User: The target is a PAAR domain-containing protein from Comamonadaceae: MRDADNRRVVRLGDPTDHHGNVITALDFIVQGIAVAAEDCMTWFPKCKGSFRILTLRVGRKHMGKTIAYEGDLTECGARLISTLRA

The starting nanobody, numbered sequentially along its chain, is: EVQLVESGGGLVQPGGSLRLSCAASGFSFYDPLEYWVRQAPGKGLEWVSEINLITGITKYADSVEGRFTISRDNAKNTLYLQMNSLRPEDTAVYYCAKVYVLSLPSNQHEESRGQGTLVTVSS

Backbone model:
């Protein structure tokens, strides 16, 4: 699943570029893993902090939440990285 | 909610090895992350190691990399920390911790931490 700019969807467990991990998600499944969206949380165990996903653009929604795609930011400015296969 | 019980701590000589266990029980819907922290006498908590249960990727603090190995037995719902080449500065109470969610969809997560197991490295 990709957006109009061909960015891959972000899912539960996906990393950030600052050593975080996506730890909450919606109930929408892509390739066996739940999809993340705005307001889902990332977690940084090293600093014991959590930060909300911010979606960068208007895009596809599920249950009123904009789906997160690679390159979207968290509150701390970390960028999401997608592990979606082809 | 999830309860965690650590075991396997004890007294060991420098250069020795120990394996810590963390048995998990209780309800969770998804368990994306498990990790170990430690607290040396008079110090704050130090993150030691983590495992991402979705991707299988492990990470370690610089101070333990190459000596400690985090692993998990999914059938037993048990997290392990294999500690080799132990040093006096590894003396601490070791805690396992788990980040989880009770349902999907969610924008809130829960964290559980055990009561700890003491590791003493002394000659």

All structures and binding outcomes here are computed predictions, not measurements.

Binder Y35 in CDR1 rests on target P45, and binder K59 in CDR2 grazes target H19. Is binding gained or reduced with Y35V+K59H?

Expert: Predicted binding is greatly reduced, so the starting design remains the current lead. No reliable pose emerges, and this pair alone cannot show which substitution is responsible.

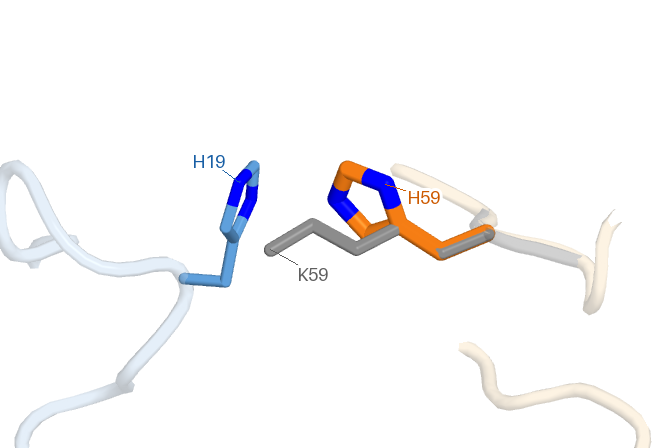
K59H is overlaid on the earlier pose near target H19, with the old side chain gray, the new one orange and target residues blue. These views use one predicted model apiece and draw its polar contacts as dashes; some don't hold up in repeat predictions, and the text doesn't count them.

User: Binder N52 in CDR2 hydrogen-bonds to target N21 and the G13 backbone. How would affinity compare with only N52D changed?

Expert: Predicted affinity is far lower, with no dependable pose. Aspartate keeps the size but adds a charge and cannot donate a hydrogen bond, which probably disrupts this pairing.

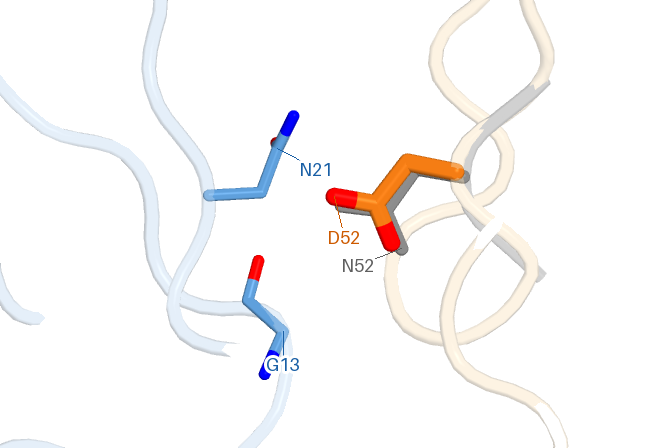
N52D is overlaid on the earlier pose beside target G13 and N21.

User: Is Y35V alone, replacing the ring against target P45, going to bind worse?

Expert: Yes, far worse in the prediction, again without a settled pose. This substitution is damaging even without K59H, likely because valine is too short to replace the ring's packing.

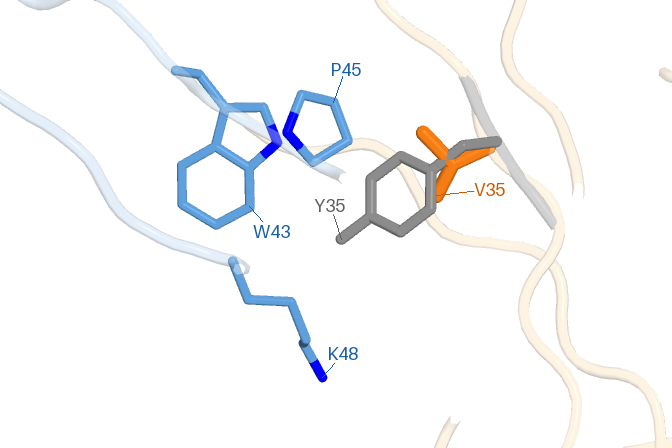
Y35V is overlaid on the earlier pose near target W43, P45 and K48.

User: Binder T55 in CDR2 just brushes target G13. Is the T55I design a stronger or weaker binder?

Expert: It is predicted to be stronger and becomes the current lead. Isoleucine lies against target G13 and T83, while binder N107 loses its packing with target D39. The added surface may help, though that need not make these contacts essential.

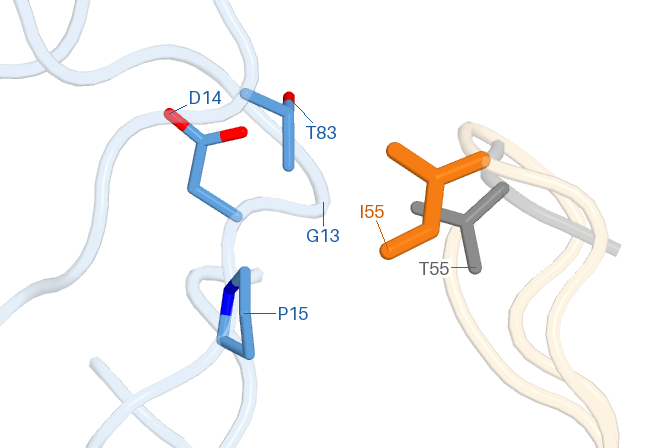
T55I is shown with target G13, D14, P15 and T83.

User: Binder P32 in CDR1 sits against target I23. Does P32F compromise recognition?

Expert: Yes, predicted recognition suffers, so proline stays. Phenylalanine still meets target I23, leaving the loss unexplained by contacts. Proline's rigidity may help shape the loop.

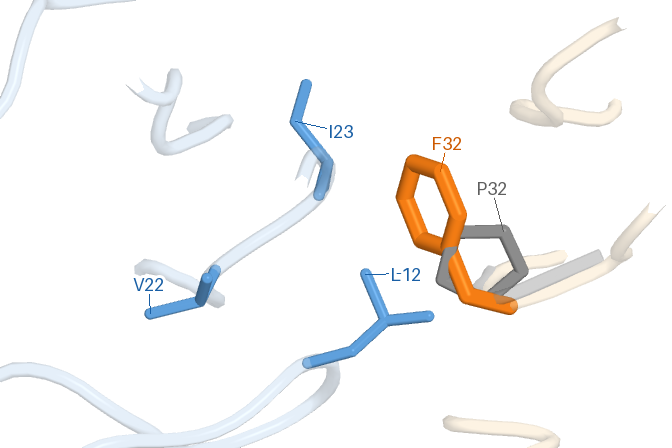
P32F is shown with target L12, V22 and I23.

User: In the binder's CDR2, E50 hydrogen-bonds to target N21, and I54 nestles against target L12, G13 and I33. Where does E50Y+I54L land relative to the current lead?

Expert: Below it in predicted binding. Tyrosine contacts target N21 and P45 without the hydrogen bond, and leucine keeps target L12 and G13 but misses I33. Either loss could matter, and neither substitution is kept.

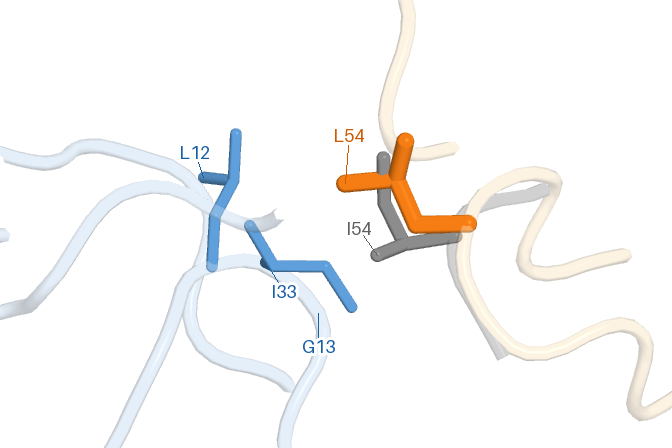
I54L is shown with target L12, G13 and I33.

User: Binder Y30 in CDR1 leans on target L12, and binder S106 in CDR3 makes backbone hydrogen bonds with target T24 and A25. Is binding gained or reduced with Y30L+S106T?

Expert: Gained, as modelled, and both join T55I in the current lead. Leucine only skims target L12, while threonine keeps both bonds and adds packing against target T24. Binder Y35 also gains a hydrogen bond to target W43. Threonine's extra methyl may contribute, but neither substitution is tested alone.

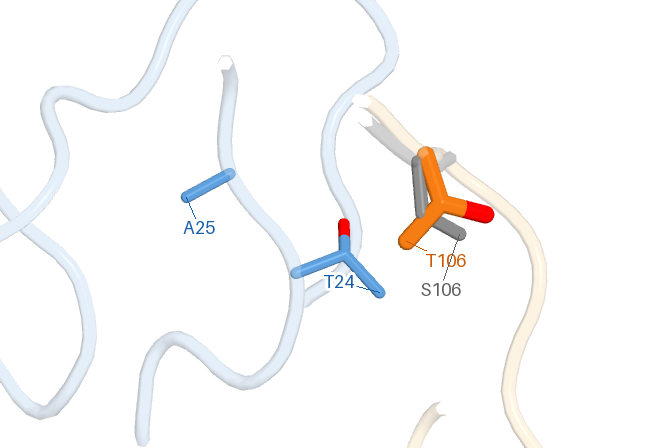
S106T is shown with target T24 and A25.

User: Imagine changing only that threonine, bonded to target T24 and A25, with T106P. How would affinity compare?

Expert: Expected affinity is lower, so threonine stays. Proline makes only glancing contact with target T24, A25 and L26, and packing thins elsewhere at target W43 and A25. Both hydrogen bonds vanish, probably because proline lacks a backbone NH and constrains the loop.

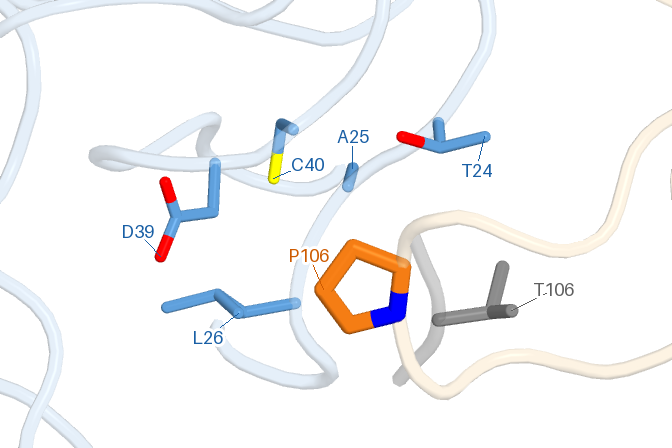
T106P is shown with target T24, A25 and L26.

User: Binder I55 now rests on target G13. Is the I55S design going to bind worse?

Expert: No, it is predicted to bind about equally, and the current lead keeps isoleucine. Serine makes no lasting target contact, so packing here seems dispensable and does not fully explain the earlier gain from T55I.

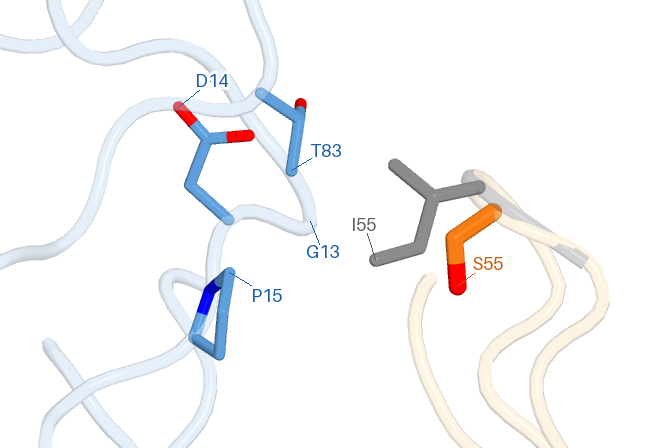
I55S is shown with target G13, D14, P15 and T83.

User: Binder N52 fits against target G13, bonding to its backbone and to target N21. Does N52Y make a stronger or weaker binder?

Expert: A much weaker one, by prediction. Tyrosine still bonds to target N21 but trades target G13 for the H19 backbone. Binder H109 gains a bond to target S50, yet binder E50 loses its bond, and binder Y35 and I54 lose some packing. The large ring probably unsettles a closely fitted polar site.

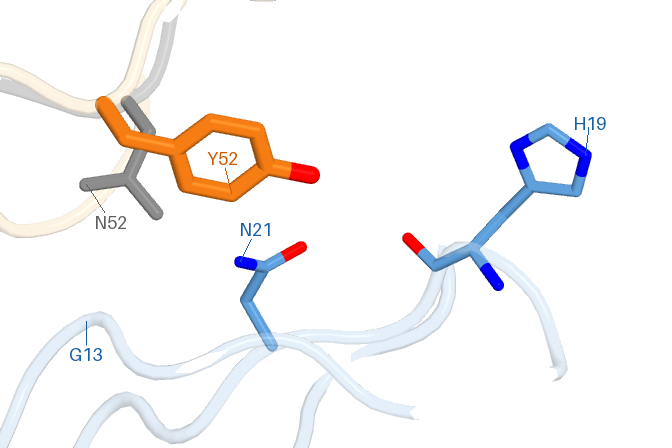
N52Y is shown with target G13, H19 and N21.

User: Binder N52 bridges target G13 and N21, while binder Q108 in CDR3 hardly reaches target T24. Does N52H+Q108T compromise recognition?

Expert: Yes, predicted recognition is severely compromised, and the pose is uncertain. The other results at position 52 make histidine the likelier cause, although Q108T cannot be excluded.

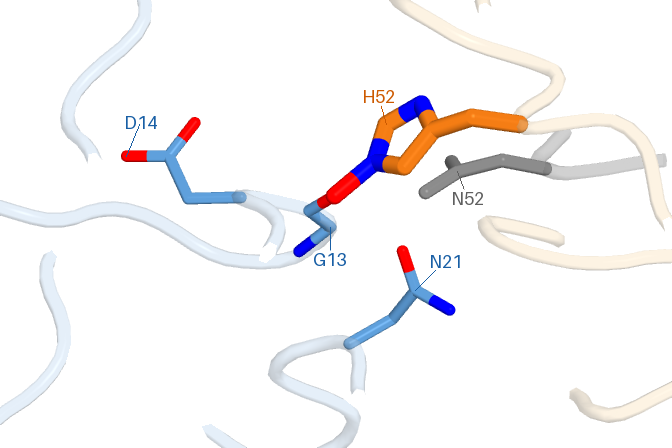
N52H is shown with target G13, D14 and N21.

User: Binder Y35 lies against target W43 and P45, hydrogen-bonding to the former. Binder N107 in CDR3 lightly touches target T24, D39, C40 and M41. Where does Y35F+N107P land?

Expert: Below the current lead in the predictions. Phenylalanine retains only the packing with target W43, proline remains peripheral, and binder L33 slips off target P45. The missing hydroxyl is a plausible cause, but proline could also distort CDR3.

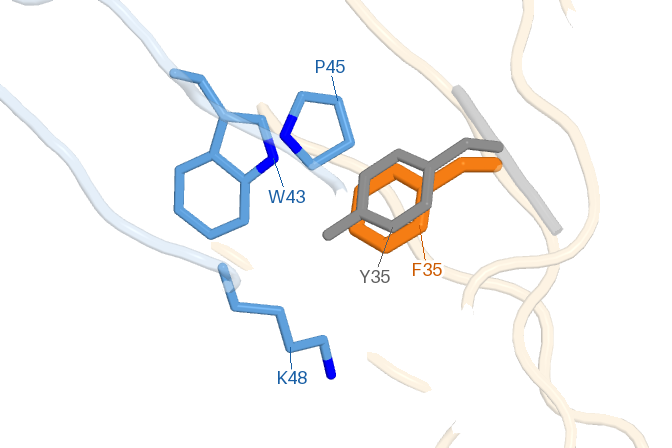
Y35F is shown with target W43, P45 and K48.

User: Binder L33 in CDR1 sits among target N21, W43 and P45, while binder K59 now grazes target P15. Is binding gained or reduced with L33W+K59H?

Expert: Computed binding is sharply reduced, and no credible pose forms. Tryptophan may be too bulky for leucine's place, though its effect is not separated from that of K59H.

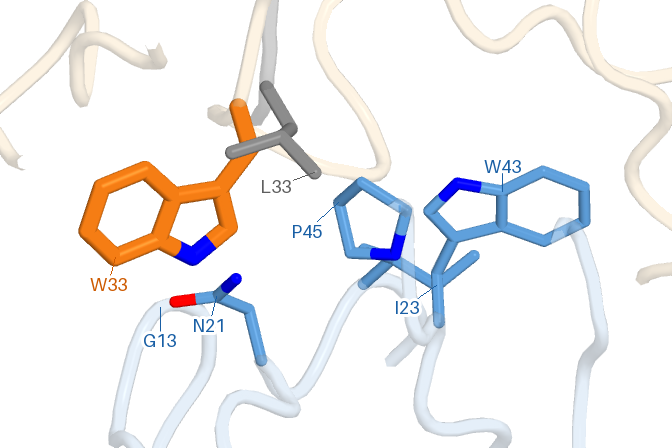
L33W is overlaid on the earlier pose near target N21, W43 and P45.

User: Binder I54 contacts target L12, G13 and I33. How would a design differing only by I54F compare?

Expert: Its predicted affinity is lower. Phenylalanine loses target I33, and new packing elsewhere at target L12, T24 and T83 does not compensate. Leucine misses the same contact, suggesting that isoleucine's branching suits this patch.

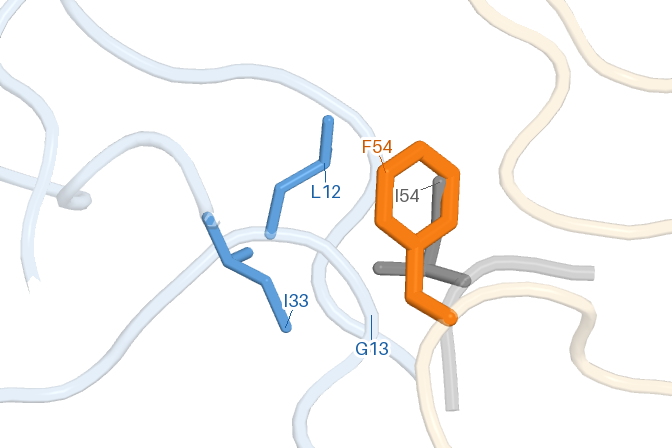
I54F is shown with target L12, G13 and I33.

User: Is L33F, replacing the leucine against target N21, W43 and P45, going to bind worse?

Expert: Yes, worse as modelled. The ring keeps target N21 but swaps W43 and P45 for G13 and I23. Binder N52 loses its bond to target N21, although binder H109 gains one to target S50. Extra bulk seems to disturb the neighbouring polar site.

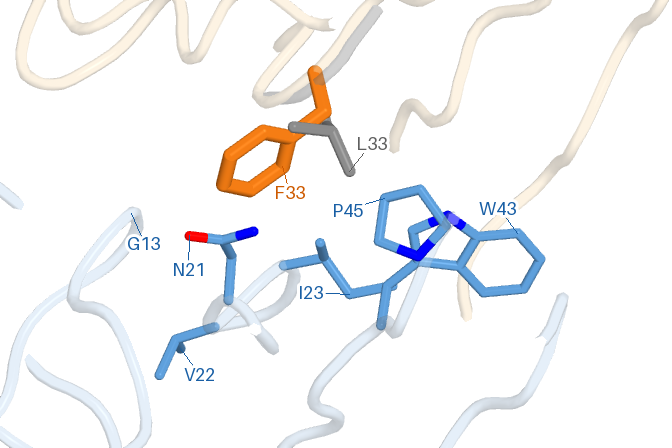
L33F is shown with target G13, N21, I23, W43 and P45.

User: Binder H109 in CDR3 lies against target I23 and M41. Which describes H109F, stronger or weaker?

Expert: Stronger, by prediction, and it joins the current lead. Phenylalanine keeps both contacts and adds target T24, W43 and S50, while binder L33 loses contact with target W43. A nonpolar ring probably suits this largely hydrophobic patch better than histidine does.

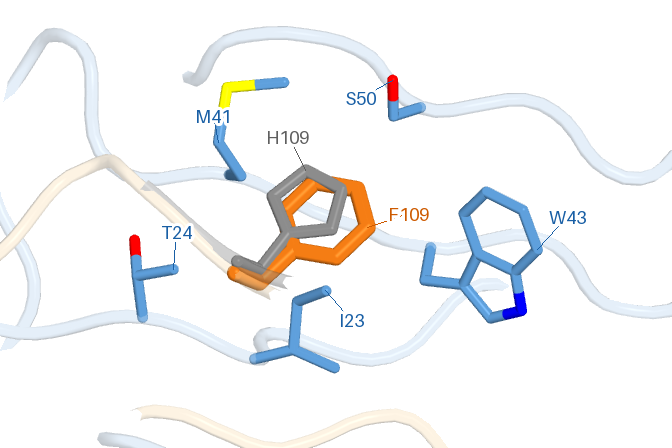
H109F is shown with target I23, T24, M41, W43 and S50.

User: Binder E50 hydrogen-bonds to target N21, and binder Q108 skims target T24. Does E50V+Q108Y compromise recognition?

Expert: Yes, predicted recognition falls steeply, leaving no trustworthy pose. Valine's side chain cannot make that bond. Both designs replacing E50 do worse, which suggests the bond matters, but each carries a second substitution.

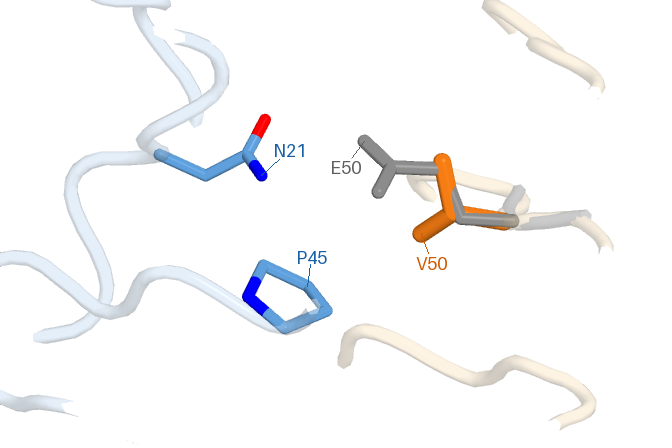
E50V is overlaid on the earlier pose near target N21 and P45.

User: Binder L33 now contacts target N21 and P45, and binder V101 in CDR3 brushes target I23 and T24. Where does L33W+V101L land?

Expert: Far below the current lead in predicted binding, with no well-defined pose. Crowding by tryptophan would fit the other results at position 33, though V101L may contribute.

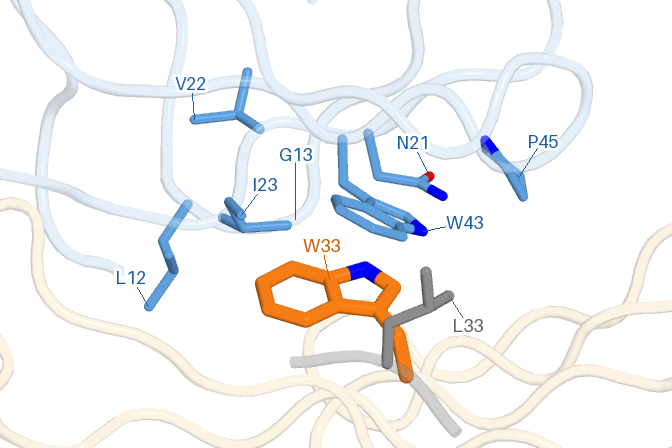
L33W is shown with target G13, N21, I23, W43 and P45.

User: Binder L30 has only faint contact with target L12. Is binding gained or reduced with L30R?

Expert: Neither; predicted binding is about unchanged, so leucine stays. Arginine settles against target L12, while binder I55 loses its packing with target G13. Position 30 appears tolerant.

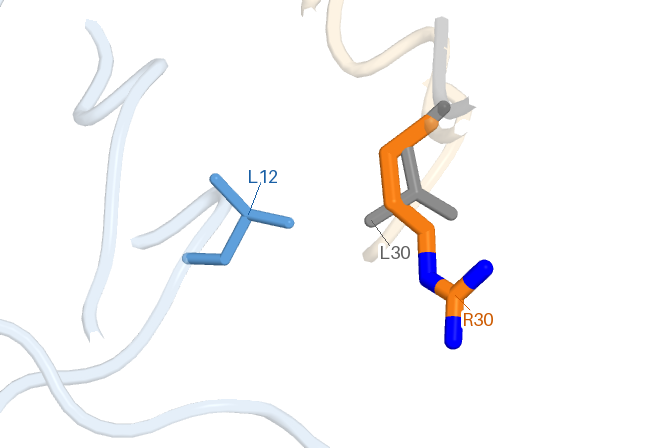
L30R is shown with target L12.

User: Which design is best overall?

Expert: The design carrying Y30L+T55I+S106T+H109F is predicted to bind far better than the start, with a confidently modelled interface. Its sequence is: EVQLVESGGGLVQPGGSLRLSCAASGFSFLDPLEYWVRQAPGKGLEWVSEINLIIGITKYADSVEGRFTISRDNAKNTLYLQMNSLRPEDTAVYYCAKVYVLSLPTNQFEESRGQGTLVTVSS

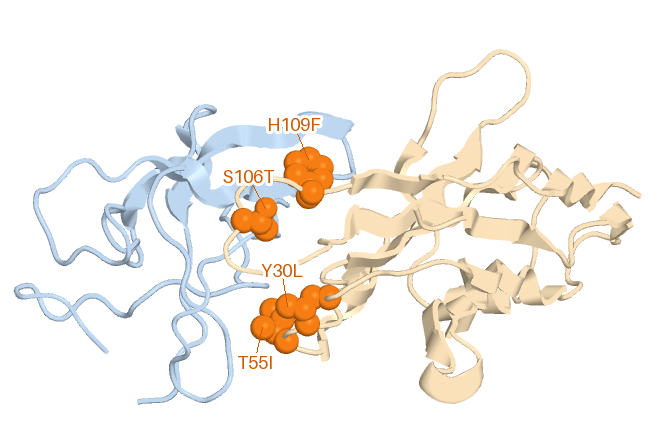
The whole final complex shows the target in pale blue and the binder in pale orange, with side chains that differ from the start as orange spheres.

User: What does this target want from a binder?

Expert: The predictions favor a precise polar fit around target G13 and N21, supplied by asparagine at binder position 52 and probably glutamate at 50. Beside it, they favor aliphatic side chains of the proper shape: binder L33 against target N21 and P45, and binder I54 reaching target L12, G13 and I33.

Aromatic rings are favored around target W43, where binder Y35 offers packing and a hydrogen bond, and binder F109 also covers target I23 and M41. Binder position 106 appears to need a backbone free to bond with target T24 and A25, as threonine allows, and proline is preferred to phenylalanine at 32. Binder positions 30 and 55 allow more variety.

The predictions argue against aromatic bulk at binder positions 33, 52 and 54, a negative charge at 52, shrinking 35 to valine, and proline at 106. Added contacts are a poor trade when they displace the hydrogen bonds around target N21.